Biochemist: A phenylalanine sits on a strand amid leucines and isoleucines at this site on our target, an EVE domain protein from Marine Group I.

The target sequence is: MAAKTKNHYILVGDRKTWNISLREHVWGFSEKTKGFWTNCQIGDLVAFYVTSPMKKIIGFGIIDQKFENDDLLWTDEKLQKSAIWKYRINLKILHVQNNWRKGISPPKEIILNQGRKKFLLLCFIL

The starting design, an 87-residue minibinder, is: EPMSVREKVRVISSIAKSVVSEDPISNPDISKEELKAKLFILKMFKQAVEAQREESDEEDKEEVEELLRYIERLIEKAKRRLRRMRQ

The two are predicted to dock like this:
């Protein structure tokens, strides 16, 4: 892909999911979202969006590694005793707000923007 | 795994330059939506660089301030372009 469009991702999760992902420096994709995992590249920018009621981008980083892992990590995986998000990326964290309420509310357009060379508005709800 | 201030600033600088590769001058057809996305990304970078400013030592202060000024210029350019696009 010599002329690949530069892609950025917004990773979407609730507070509990982000507490785990930021502690472990990892994010996960399911079978349904494997296509995004396949397409992302090391060095790609990812933003950390916390869902309602927070509705804030609390930080961002870059993808440091892609890997598969069946170890149970997130709360829903442990409750279901099943590796739901086994397609994973390591996060090299560039910034995380100390107070998540001071994060940035993204514009609606960035969430819905599926076009050319911009954020892929990808929701990976755990 | 912990990145130094210098490393974070240089990564952010590199990404910021990439974000503007399609600014209004180089891509006159940029959509309002894409410009808003770029502005949002730049605001995230500003927050990050401001946080690094508080942690920087004297060796890094000039590089951090230079990056912050650069990002602020890009933000203002994007805002001016957006004002011209409003209906």

How do they meet?

Structural biologist: Every structure and every effect on binding here is computed, not measured. That phenylalanine is the target's F60, and the binder's I12, M44, F45 and A48 gather around it. On the binder's first helix, V11 meets target L94 and I15 meets target L45. On its second, F40 lies against target I57, I104, P106, P107 and I110, while K36 forms a salt bridge with target E109.

Biochemist: Each step is compared with the best design so far, the baseline. Quick sanity check on the binder swap V11E: gain, loss, or wash?

Structural biologist: A predicted loss. Valine rests against target L94, and with glutamate the binder cannot be placed reliably. A charge is probably unwelcome beside that greasy side chain.

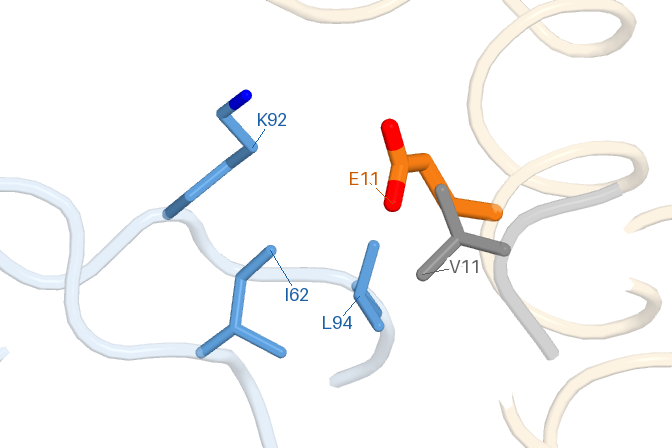
V11E near target I62, K92 and L94, with the old side chain gray, the new one orange and target residues blue. These views use one predicted model apiece and draw its polar contacts as dashes; some don't hold up in repeat predictions, and the text doesn't count them.

Biochemist: Verdict on S18N with A48H?

Structural biologist: Strongly detrimental, as modelled. Binder S18 has no lasting contact, whereas A48 sits against target F60 and H95. The variant's placement is uncertain. Histidine may be too bulky there, though the swaps aren't separated.

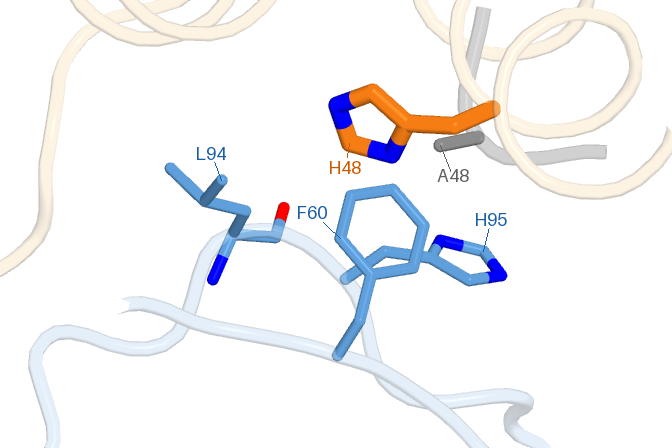
A48H beside target F60, L94 and H95.

Biochemist: Does F40M with A51S reduce the binder's affinity for the target?

Structural biologist: No, predicted affinity increases, and both swaps enter the baseline. Methionine keeps the ring's partners except target I104, which binder M44 also loses, while binder K36 gains target P107. Binder position 51 only grazes target H95 either way. A flexible chain may suit this proline-lined patch, but neither swap can take sole credit.

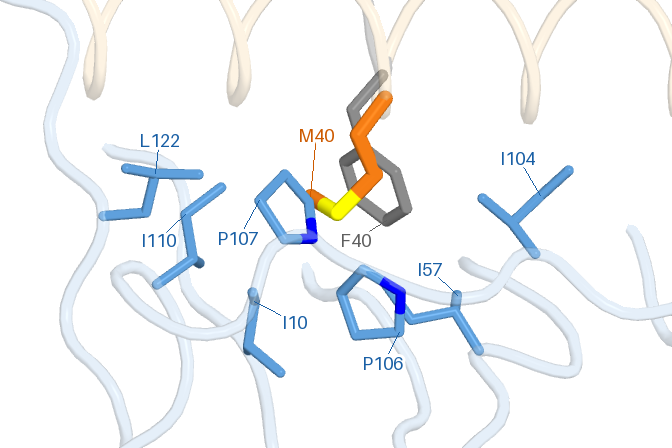
F40M among target I57, I104, P106, P107 and I110.

Biochemist: Does the M44F variant enhance binding?

Structural biologist: No, it sharply reduces predicted binding. Methionine nestles among target A47, I57 and F60, and phenylalanine leaves no trustworthy arrangement. A rigid ring probably cannot fit where the slender chain does.

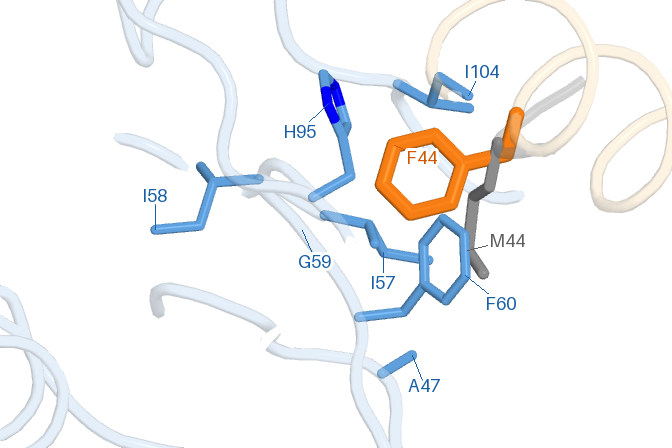
M44F among target A47, I57, F60 and I104.

Biochemist: Quick check on K8Y: gain, loss, or wash?

Structural biologist: A large predicted loss. This first-helix lysine leans on target L94. Tyrosine keeps that contact and adds a hydrogen bond to the same residue's backbone, so the contacts don't explain the drop.

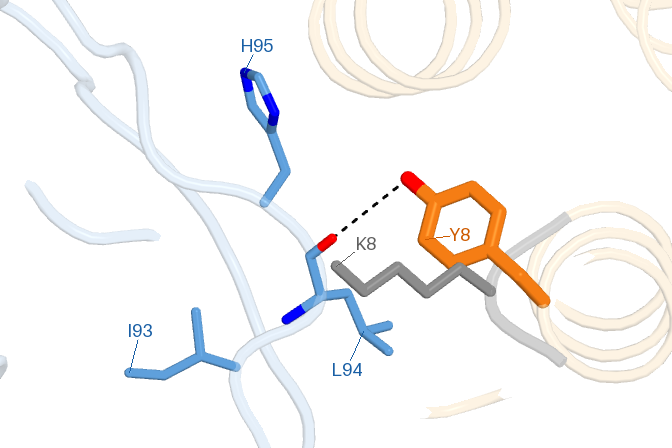
K8Y beside target I93, L94 and H95.

Biochemist: Verdict on K38Q with F45L?

Structural biologist: Detrimental, by prediction. Binder position 38 has no steady partner in either form. At binder position 45, leucine keeps target F60 but loses target L45, perhaps lacking the ring's reach. Binder I12 also leaves target F60, and binder A37 leaves target I110.

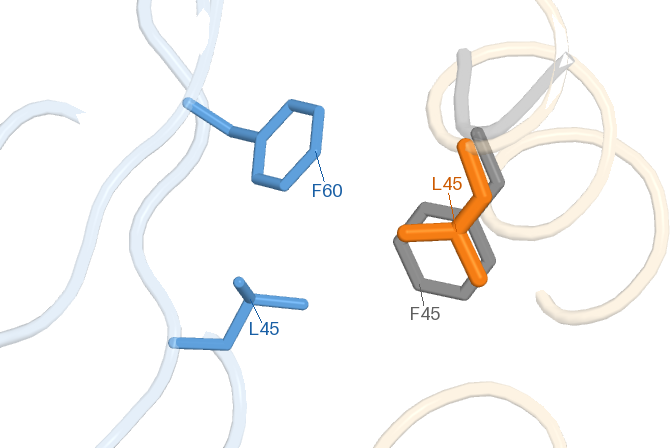
The binder's F45L beside target L45 and F60.

Biochemist: Does S18M with A37V reduce affinity?

Structural biologist: Yes, modelled affinity decreases. The methionine brushes target A3 and L126, and the valine adds target F124 to alanine's contact with target I110. Touching more of the target doesn't help here, and the reason is unclear.

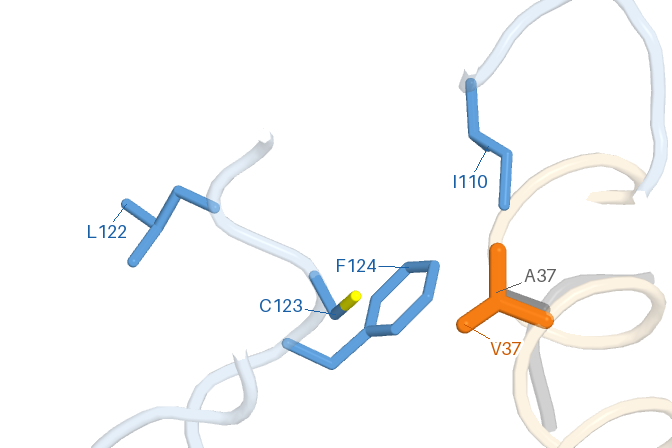
A37V near target I110, L122 and F124.

Biochemist: Does the K8V variant enhance binding?

Structural biologist: No, computed binding falls steeply. Valine still meets target L94, and binder M44 regains target I104. Since tyrosine also fares badly, lysine's charge or flexibility may matter, though no salt bridge appears there.

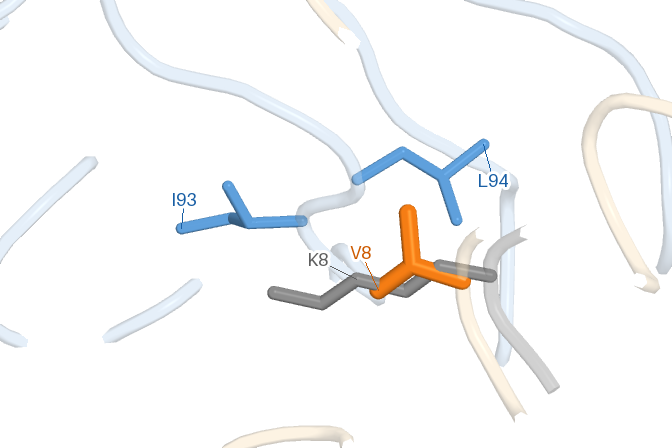
K8V beside target I93 and L94.

Biochemist: And I12Y: gain, loss, or wash?

Structural biologist: A heavy loss in the prediction. Tyrosine retains isoleucine's contact with target F60, reaches target L94 and hydrogen-bonds to its backbone. That looks attractive, so the cause is hidden; burying a larger, more polar group may be costly.

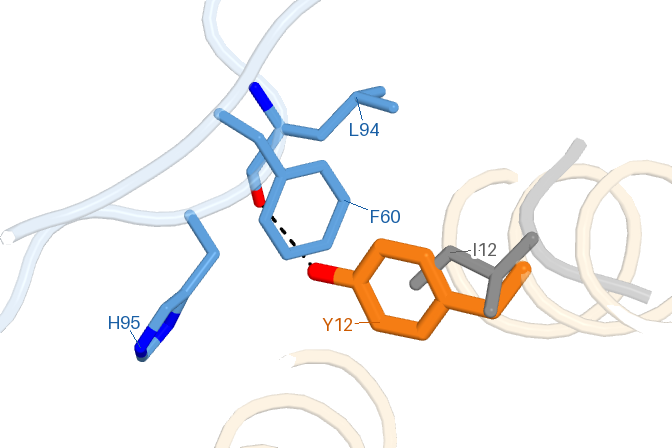
I12Y beside target F60, L94 and H95.

Biochemist: Verdict on K36P with F45Y?

Structural biologist: Predicted to be very detrimental. Proline stays against target P107 but gives up lysine's salt bridge to target E109, which pairs with binder R86 instead. Tyrosine holds target F60 and loses target L45, as leucine does. Either swap could be responsible.

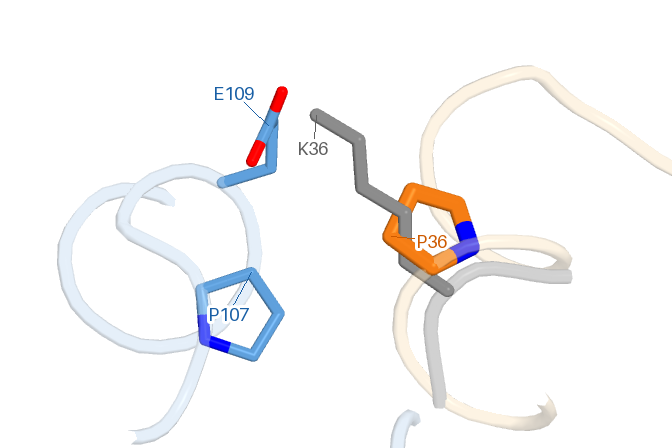
K36P beside target P107 and E109.

Biochemist: Does I15L reduce affinity?

Structural biologist: No, predicted affinity rises greatly, and the swap joins the baseline. The side chain trades target L45 for target I62, while binder I41 gains target H8 and binder M44 recovers target I104. Leucine is the same size as isoleucine but branches farther from the backbone, which probably fits these strands better.

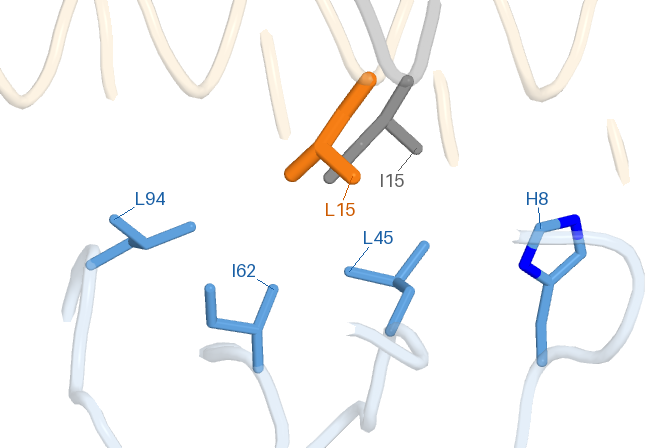
I15L among target H8, L45, I62 and L94.

Biochemist: Does the variant with M3Q and L15V enhance binding?

Structural biologist: No, expected binding is much weaker. Binder M3, in a loop, lies across target K92 and L94, whereas glutamine only skims K92. Valine falls back from target I62 to target L45. The binder shifts, and its E33, A37 and I41 lose their packing against target E109, I110 and H8, respectively. Both swaps plausibly cost hydrophobic reach.

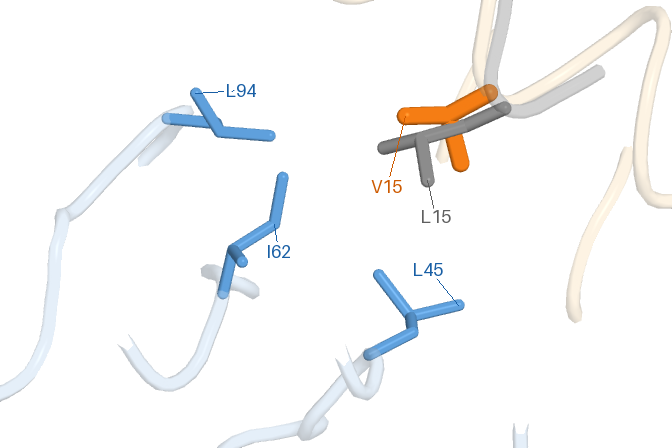
L15V near target L45, I62 and L94.

Biochemist: Quick sanity check on M44F with F45I: gain, loss, or wash?

Structural biologist: A large computed loss. Between them, the original residues cover target L45, A47, I57, F60 and I104, and the variant finds no dependable placement. M44F is damaging alone on an earlier baseline, so this says little about isoleucine.

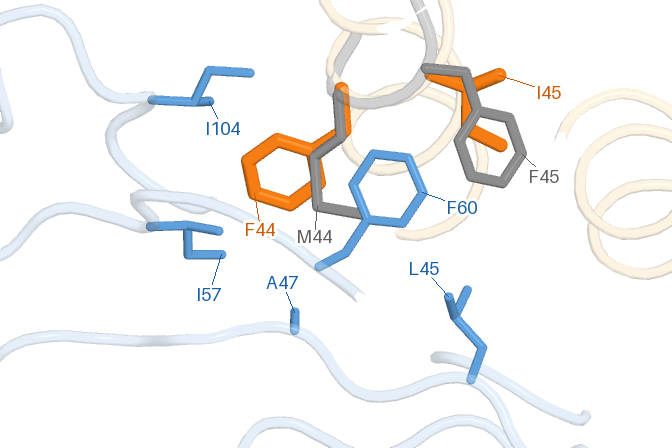
M44F and F45I among target L45, A47, I57, F60 and I104.

Biochemist: Verdict on E33D with K36P?

Structural biologist: About neutral, as predicted, so the baseline stays. The shorter aspartate keeps a hydrogen bond to target N113 but lets go of target E109. Proline touches target P107 and E109, and binder R86 again takes over the salt bridge, perhaps compensating. That casts suspicion on F45Y in the earlier pair, although the backgrounds differ.

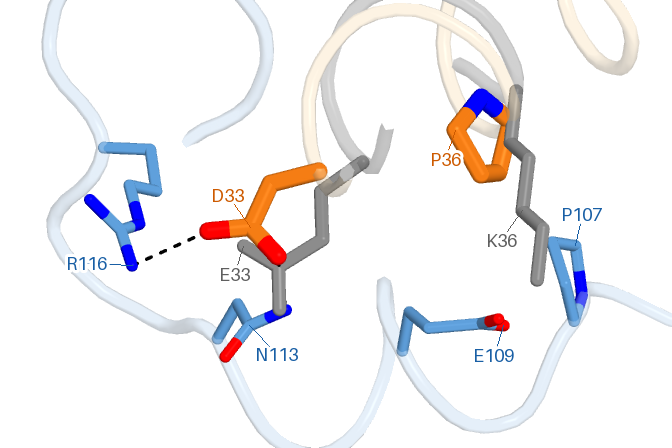
E33D and K36P near target P107, E109 and N113.

Biochemist: Does E22R reduce affinity?

Structural biologist: No, modelled affinity seems steady, and the swap isn't kept. Glutamate has no consistent partner in this baseline, while arginine reaches target T5. Tolerating a charge reversal suggests a peripheral position.

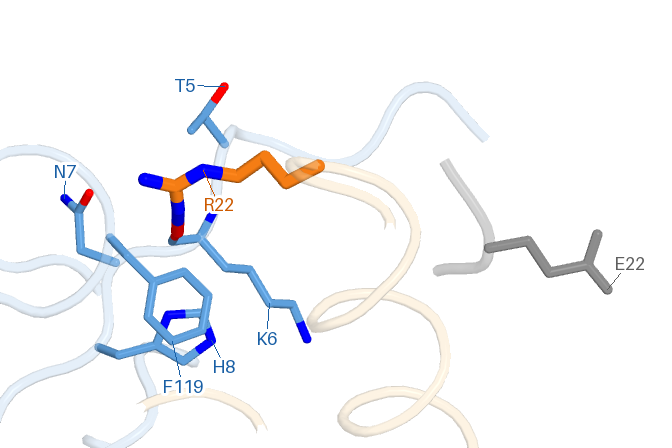
E22R near target T5, K6 and H8, with the old binder laid onto the new pose.

Biochemist: Does the variant with K8E and L15F enhance binding?

Structural biologist: No, it greatly reduces predicted binding. In the baseline, binder K8 just brushes target L94 and binder L15 sits against target I62; afterward, no convincing complex emerges. The reversed charge, the bulky ring or both could be at fault.

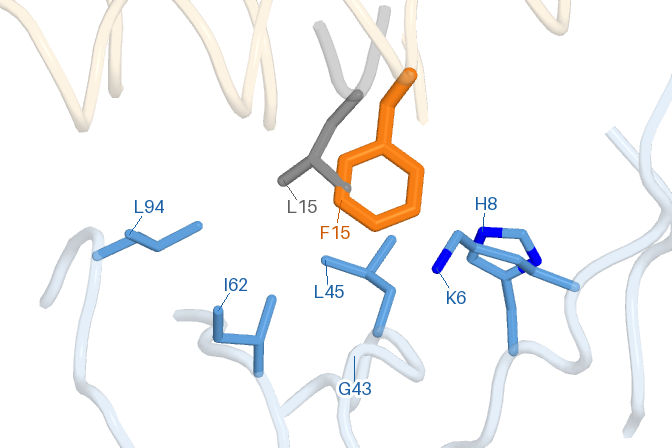
L15F among target H8, L45, I62 and L94.

Biochemist: V19L with E34D: gain, loss, or wash?

Structural biologist: A predicted gain, and both swaps are kept. Binder V19 lightly touches target H8, leucine there has no steady contact, and binder position 34 has none before or after. The contacts leave this gain unexplained.

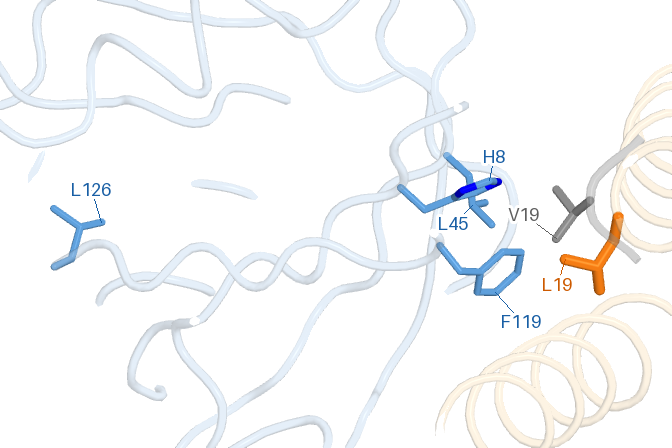
V19L near target H8, L45, F119 and L126.

Biochemist: Which design comes out best overall?

Structural biologist: The one carrying I15L, V19L, E34D, F40M and A51S. It is predicted to bind far better than the start, and its interface is modelled with confidence.

Its sequence is: EPMSVREKVRVISSLAKSLVSEDPISNPDISKEDLKAKLMILKMFKQAVESQREESDEEDKEEVEELLRYIERLIEKAKRRLRRMRQ

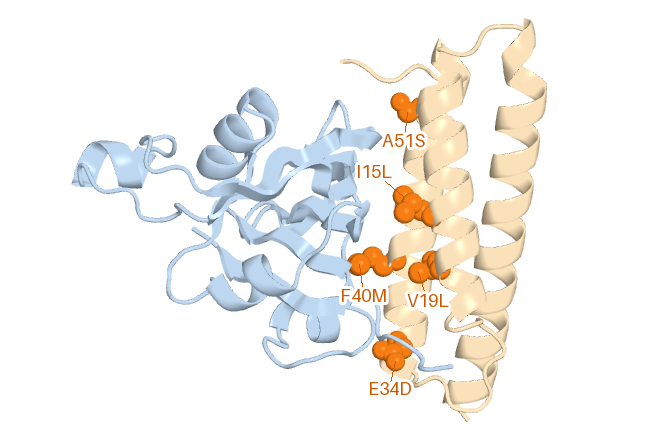
The final complex, with the target pale blue, the binder pale orange and side chains that differ from the start as orange spheres.

Biochemist: So what does this target want from a binder?

Structural biologist: The predictions favor a closely fitted hydrophobic face spread over two helices. Binder I12, M44, F45 and a small A48 surround target F60, with flexible methionine preferred over a ring at 44 and phenylalanine at 45 also spanning to target L45. Leucine at binder position 15, reaching target I62, is the clearest single improvement. Binder M3 and V11 cover target L94, and M40, which arrives together with S51, lies along target P106 and P107.

Around that core, binder Q47 hydrogen-bonds to the backbone of target K102, though it is never varied, and a positive side chain pairs with target E109. Lysine is favored at binder position 8 despite its modest contact.

The predictions disfavor glutamate at binder position 11, tyrosine at 8 or 12, valine at 8 and phenylalanine at 44. Paired swaps also caution, less firmly, against enlarging the binder's A48 or replacing its L15 or F45. On this surface, side-chain shape appears to count for more than extra contacts or hydrogen bonds.